The target is a RelE/ParE family toxin from a type II toxin-antitoxin system in Pseudomonadota: MRIFKTKWFNREAKSHAIKDDELSEAIKAVLQGKADNLGGGVYKKRLNQNRDRAIVLAKGGEHWFYTFLYAKQDMANISYRELAGFRELAKHYACLTAPQITALIHSKELVEVLHDSKN

The starting binder is a 123-residue nanobody: EVQLVESGGRLVRTGGSLRLSCAASGFIFSIHSMGWFRQAPGKEREVVAAIYVSGSITWHADFVKGRFTISRDNAKNTVYLQMNSLKPEDTAVYYCAASSNIRVGMPHVADYWGQGTQVTVSS

Computed backbone of the complex, before any changes:
């Protein structure tokens, strides 16, 4: 399992001082069912340390992608069109090959979140 | 190395039609949402239409609804704006934008912008 931030998410996370440790913590909570499952591989969760923010995750195959960050007051405002769009994005991420992921990291379209995993 | 190049802007008469194209290179087009924006003199840049990665989900601003249609061809790395029933108030520079975020219709989420193409609609 690998975890990524999109380019846009990475910029927004930095501007709000959201660290990779908090993002890794959020993924663990999602895996325990402690998030809103919006269907189609899309999940929504409020952050623990930045409680005025929420994140949108897309599960793409065996990998997770941080795709969107929004203010607490907007958490109920994901439109049905936006949700359908996140679900399409999850499908496209599920089709990415390892070489395509490597190219996206090289071009900085994806930034990997380093986390502790059992090896 | 990332490029978005708009084309097709020109002078047309009221009621006319025009198709804008935006050719993309230097990034993975198929995982980016695309948008068209416009800016008339003395006005703020505004979103006209947006299209999601597969092309099956689109959004159009109310002021162009029924007249403009956004589409994309992922094999050609190109996004289009078909503009019908043009009015003088459609006169603007039209910009193409790309984002890995689904809210491409918001300017601050765009990763890449084109240089713009001028559309002028005469009475």
């Amino acid at each position: 399992m690998r975890i990524f931030k999109t380019k846009w998410f990475n910029r927004e996370a930095k501007s709000h001082a959201i660290k990779d440790d908090e993002l890794s913590e959020a993924i663990k909570a999602v895996l325990q069912g402690k998030a809103d499952n919006l269907g189609g591989g899309v999940y929504k969760k409020r952050l623990n340390q930045n409680r005025d923010r929420a994140i949108v995750l897309a599960k793409g195959g065996e990998h997770w992608f941080y795709t969107f960050l929004y203010a607490k007051q907007d958490m109920a405002n994901i439109s049905y069109r936006e949700l359908a769009g996140f679900r399409e994005l999850a499908k496209h991420y599920a089709c990415l090959t390892a070489p395509q992921i490597t190219a996206l990291i090289h071009s900085k379209e994806l930034v990997e979140v380093l986390h502790d995993s059992k090896n | 190395e990332v490029q978005l190049v708009e084309s097709g802007g020109r002078l047309v008469r009221t009621g006319g039609s025009l198709r804008l194209s935006c050719a993309a290179s230097g990034f993975i087009f198929s995982i980016h949402s695309m948008g068209w924006f416009r800016q008339a003199p003395g006005k703020e840049r505004e979103v006209v239409a947006a299209i999601y990665v597969s092309g099956s989900i689109t959004w159009h601003a109310d002021f162009v609804k029924g007249r403009f249609t956004i589409s994309r061809d992922n094999a050609k790395n190109t996004v289009y704006l078909q503009m019908n029933s043009l009015k003088p108030e459609d006169t603007a520079v039209y910009y193409c934008a790309a984002s890995s975020n689904i809210r491409v219709g918001m300017p601050h989420v765009a990763d890449y912008w084109g240089q713009g193409t001028q559309v002028t609609v005469s009475s």

The site is largely helical. One stretch of the target supplies K7, W8 and R11, and another runs from R81 to Y93, with F68, L104 and E109 filling out the surface. The nanobody's CDR1 loop lies by target L104 and E109, CDR2 gathers around target E88, and CDR3 reaches from target G85 and F86 across to W8 and R11. Numbering is sequential along each chain and follows no antibody scheme.

All structures and binding effects here are computed predictions, not experimental findings. Each design is compared with the parent sequence, meaning the best one so far, and every substitution is in the binder.

Which way does affinity move with I102F, which replaces a CDR3 isoleucine resting on target G85 and F86? Downward, the model predicts. No reliable pose emerges, so the new contacts are unknown. Glycine lets a neighbour sit close against a helix, and a phenyl ring may be too bulky for that fit.

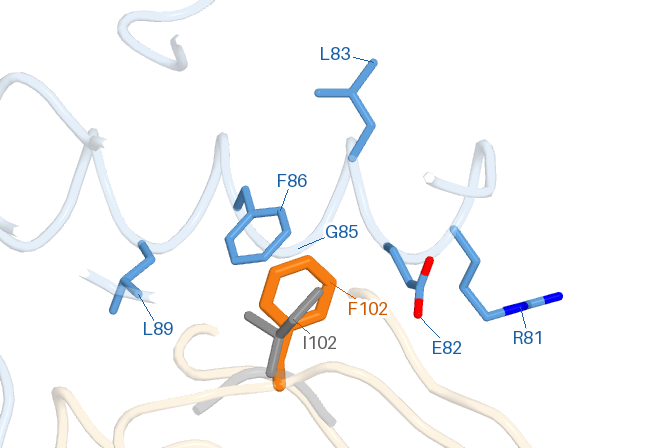
I102F near target G85 and F86, with the old side chain in gray, the new one in orange and target residues in blue. Here and below, any dashes link polar atoms that lie close in one sampled model; the text counts only contacts that most of the models share.

What would you expect from V53Q, where the CDR2 valine touches target E88, L89 and H92? Expect stronger predicted binding, and this design becomes the parent sequence. Glutamine keeps only the L89 contact, while binder I28 gains target L96 and Q100 and binder I31 gains target Y93. CDR3 loses packing on target E82 and a hydrogen bond to K7. The benefit may come from a shift in how the whole binder sits.

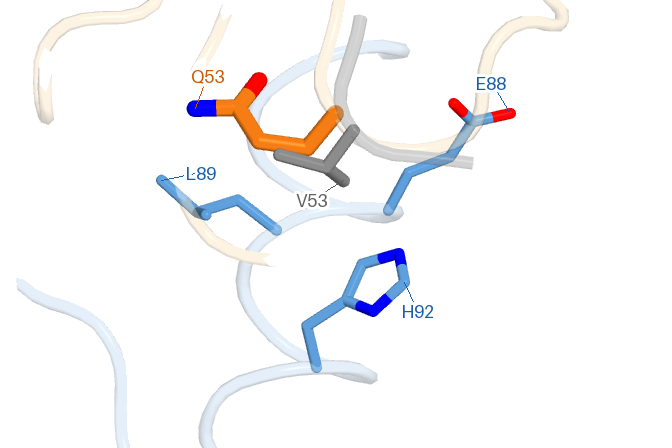
V53Q beside target E88, L89 and H92.

Is pairing Y52S with V109D likely to hurt, given that the CDR2 tyrosine lies against target R81 and G85 and the CDR3 valine grazes target W8 and R11? No, it is predicted to help greatly, and both substitutions carry forward. S52 hydrogen-bonds to target E88, and D109 to target W8. Backbone hydrogen bonds also appear between binder T58 and target R81, and between binder H108 and target R11. Both new side chains seem to suit their polar partners, though this design cannot divide the credit.

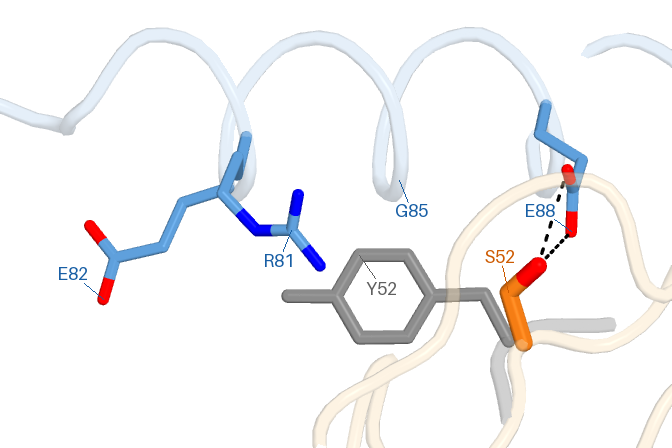
Y52S among target R81, E82, G85 and E88.

Where does affinity go with Y112F, at a CDR3 tyrosine that both leans on and hydrogen-bonds to target E109? The prediction is down. Phenylalanine makes only glancing contact with E109. Since the two residues differ by just a hydroxyl, the lost hydrogen bond is the likely cause.

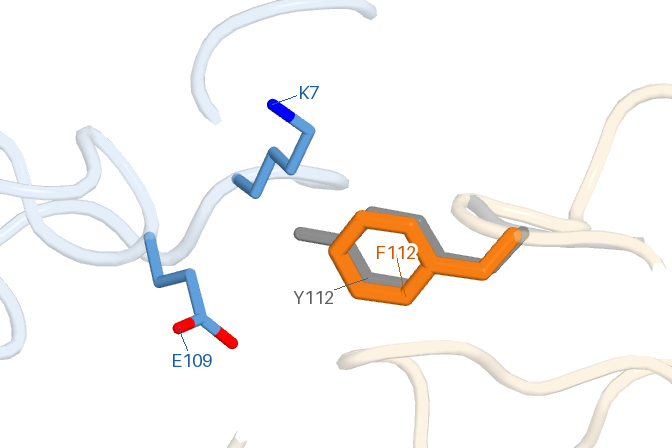
Y112F with target K7 and E109.

What should happen with D111W, whose CDR3 aspartate sits against target K7 and forms a salt bridge with R11? Expect much weaker binding. The model cannot place this binder with confidence, but tryptophan plausibly costs it twice, by removing a charge that complements a basic patch and by adding considerable bulk.

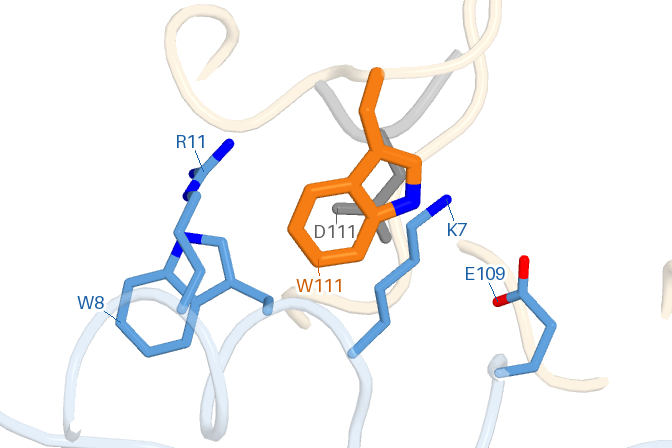
D111W near target K7, W8, R11 and E109.

Would S52L harm the interaction, where the CDR2 serine hydrogen-bonds to target E88? Yes, badly, according to the prediction. Leucine settles against target G85 but has no polar group to offer E88. Binder D109 also loses its bond to target W8, suggesting that the disturbance reaches CDR3.

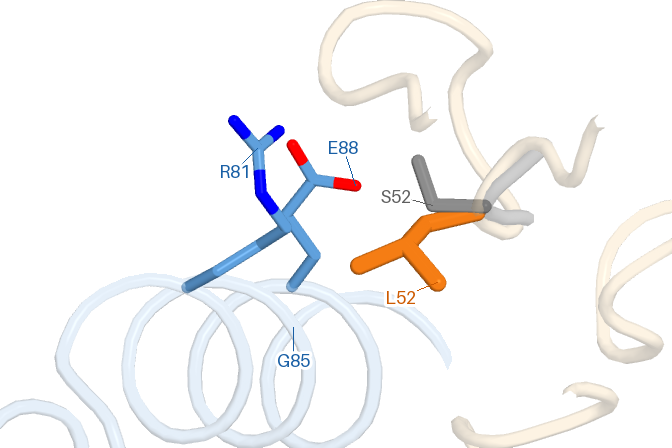
S52L beside target R81, G85 and E88.

In which direction do R103F and D109G move affinity? In the parent sequence's CDR3, R103 has no consistent partner, while D109 hydrogen-bonds to target W8. Predicted affinity falls steeply, and there is no dependable pose. Glycine cannot make the aspartate's side-chain bond and may loosen the loop, but either substitution could be responsible.

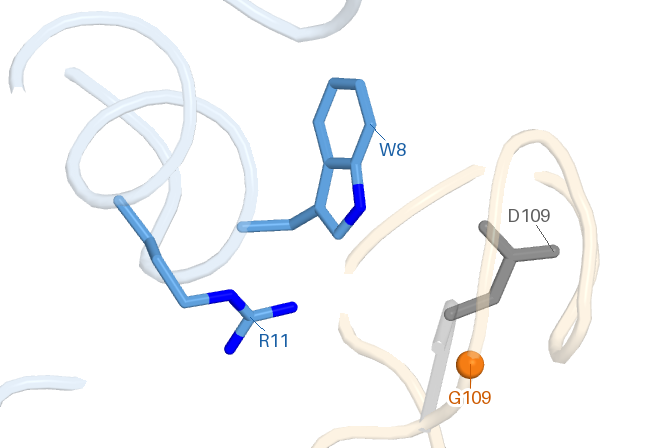
D109G with target W8 and R11.

What would you anticipate from N101P, at a CDR3 asparagine nestled against target W8 and F68? Far weaker binding is predicted. The binding geometry is too uncertain to read contacts from. Proline restricts the backbone and removes its amide hydrogen, so it may bend the loop out of a shape that fits these aromatic residues.

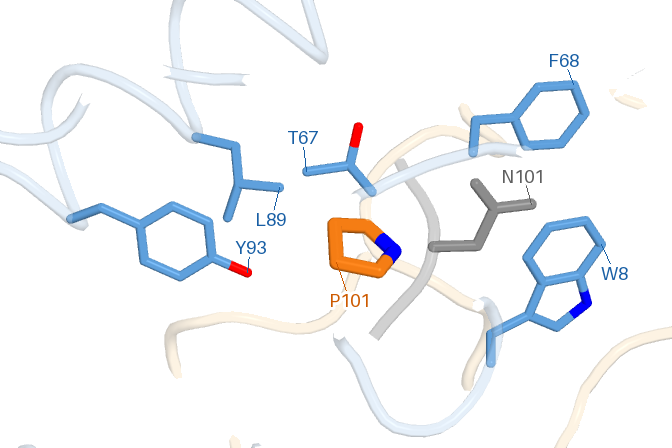
N101P near target W8, F68, L89 and Y93.

Is A110I likely to do damage at a CDR3 alanine that only brushes target R11? Yes, the predicted loss is large. Isoleucine makes no more of R11 than alanine does, and neighbouring D109 loses its bond to target W8. Binder R103 gains contact with target F68 and a salt bridge to E82, without rescuing the design. The larger, branched side chain may be rearranging the loop.

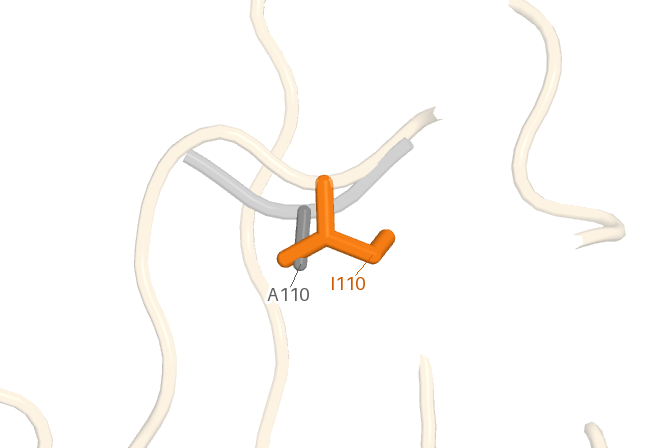
A110I, with no target residue close enough to be drawn.

Which way does affinity shift with S52K and T58Q in CDR2, where the serine bonds to target E88 and the threonine has a backbone hydrogen bond with target R81? Sharply downward, in the model. Lysine might seem a natural partner for E88, yet it lies against target G85, perhaps too long to make the pairing. Q58 finds no lasting contact, binder D109 lets go of target W8, and binder R103 gains a salt bridge to target E82. The pattern resembles S52L, although T58Q may contribute.

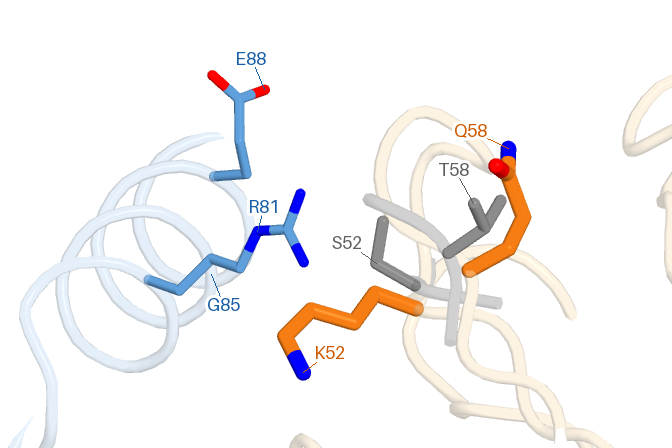
S52K and T58Q near target R81, G85 and E88.

What would you expect of F27W, at a CDR1 phenylalanine that just skims target E109? Expect roughly unchanged binding, so the parent sequence stays. Tryptophan lies against target Q100, A103 and L104. The contacts do not explain why this added packing brings no clear gain.

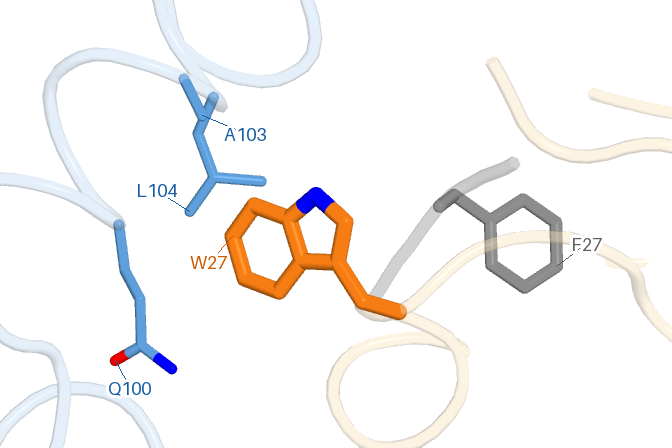
F27W by target Q100, A103 and L104, with the old binder laid onto the new pose.

Does D109M hurt, replacing the CDR3 aspartate that hydrogen-bonds to target W8? Yes, predicted binding is much weaker, and no trustworthy pose is found. Methionine is a poor substitute for a carboxylate as a hydrogen-bond acceptor, and it offers no negative charge to nearby target R11. This single substitution supports the idea that the aspartate matters in its own right.

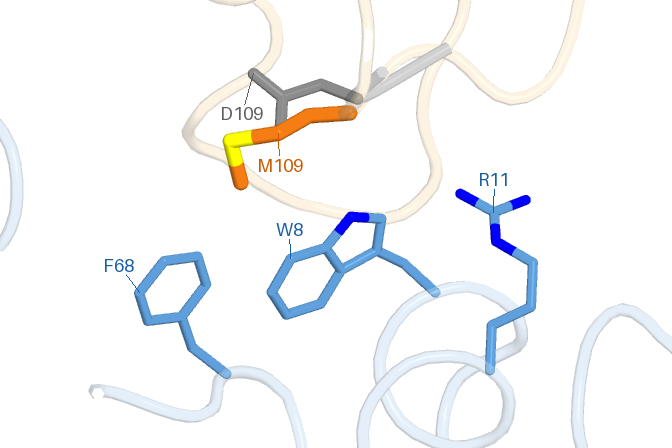
D109M beside target W8, R11 and F68.

How does affinity respond to S52N, again at the CDR2 serine bonded to target E88? It rises in the prediction, and this design becomes the parent sequence. Asparagine keeps the E88 hydrogen bond, while binder I57 loses contact with target A84. The amide may reach the glutamate with better geometry, though the contacts alone do not account for the gain.

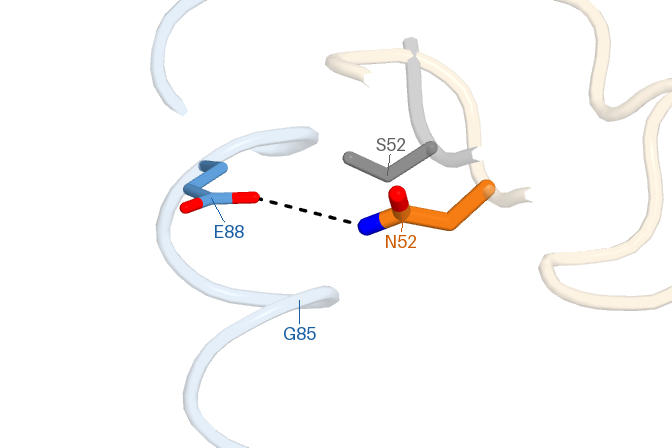
S52N with target G85 and E88.

What should we expect from H108R, at a CDR3 histidine that has a backbone hydrogen bond with target R11? About the same predicted binding, so the substitution is not kept. Arginine preserves that bond and adds a salt bridge to target E12. The new pairing may only repay the cost of taking a flexible, charged side chain out of water.

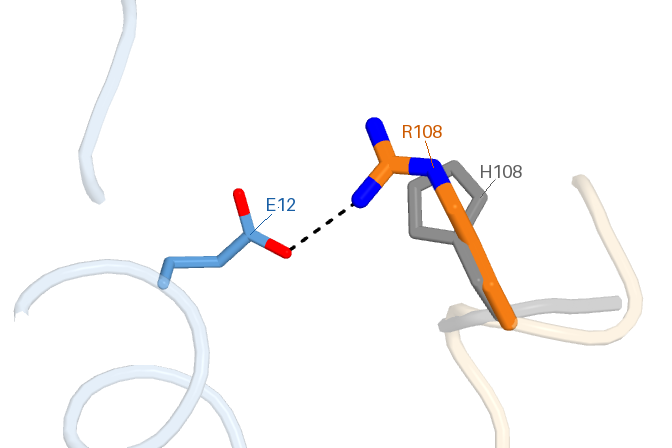
H108R next to target E12.

Is S54G likely to weaken the interaction, given that this CDR2 serine hydrogen-bonds to target E88? No, predicted binding stays about level, and the parent sequence is retained. Glycine has only faint contact with target E88 and H92. Binder N52 and S56 may be enough to satisfy the glutamate.

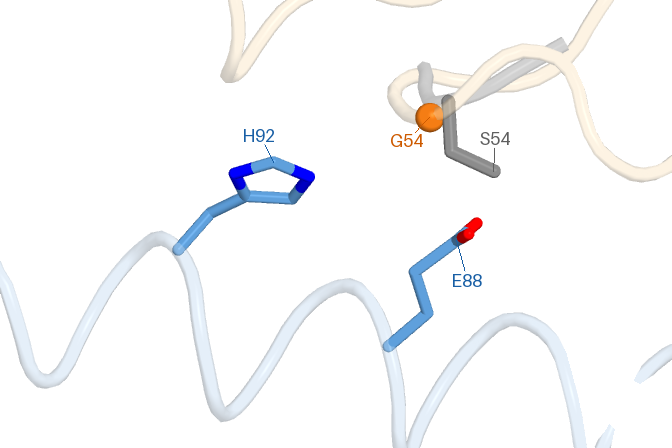
S54G near target E88 and H92.

The best design overall differs from the start by Y52N, V53Q and V109D. It has a confidently modelled interface and is predicted to bind far better than the starting nanobody.

Its sequence is: EVQLVESGGRLVRTGGSLRLSCAASGFIFSIHSMGWFRQAPGKEREVVAAINQSGSITWHADFVKGRFTISRDNAKNTVYLQMNSLKPEDTAVYYCAASSNIRVGMPHDADYWGQGTQVTVSS

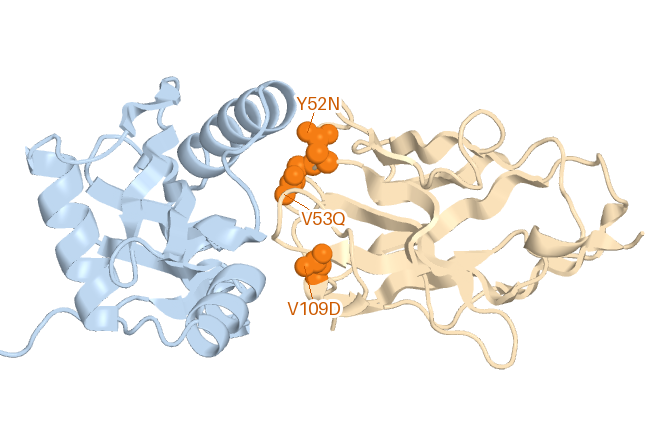
The whole final complex, with the target in pale blue, the binder in pale orange and the side chains that differ from the start as orange spheres.

So what does this target want from a binder? Around target K7, W8 and R11, the predictions favor an acidic CDR3, with binder D109 hydrogen-bonding to W8 and D111 pairing with R11. Between those aspartates they prefer a small alanine, and at binder position 112 a tyrosine, whose hydroxyl can reach target K7 and E109. Binder N101 and I102 supply close packing, the first against target W8 and F68 and the second against G85 and F86.

In CDR2, the predictions favor a compact polar residue at position 52 that can hydrogen-bond to target E88, with asparagine ahead of serine, and glutamine over valine at 53, next to target L89. The CDR1 isoleucines at 28 and 31 cover target L104, though neither is varied here. Binder positions 27, 54 and 108 tolerate the alternatives tried.

The changes to avoid, by these predictions, are long or bulky side chains at binder position 52, added bulk at 102 or 110, proline at 101, and loss of either aspartate or of the Y112 hydroxyl. An extra salt bridge or patch of packing does not reliably help, and the favored designs keep short polar side chains matched to target W8, R11 and E88.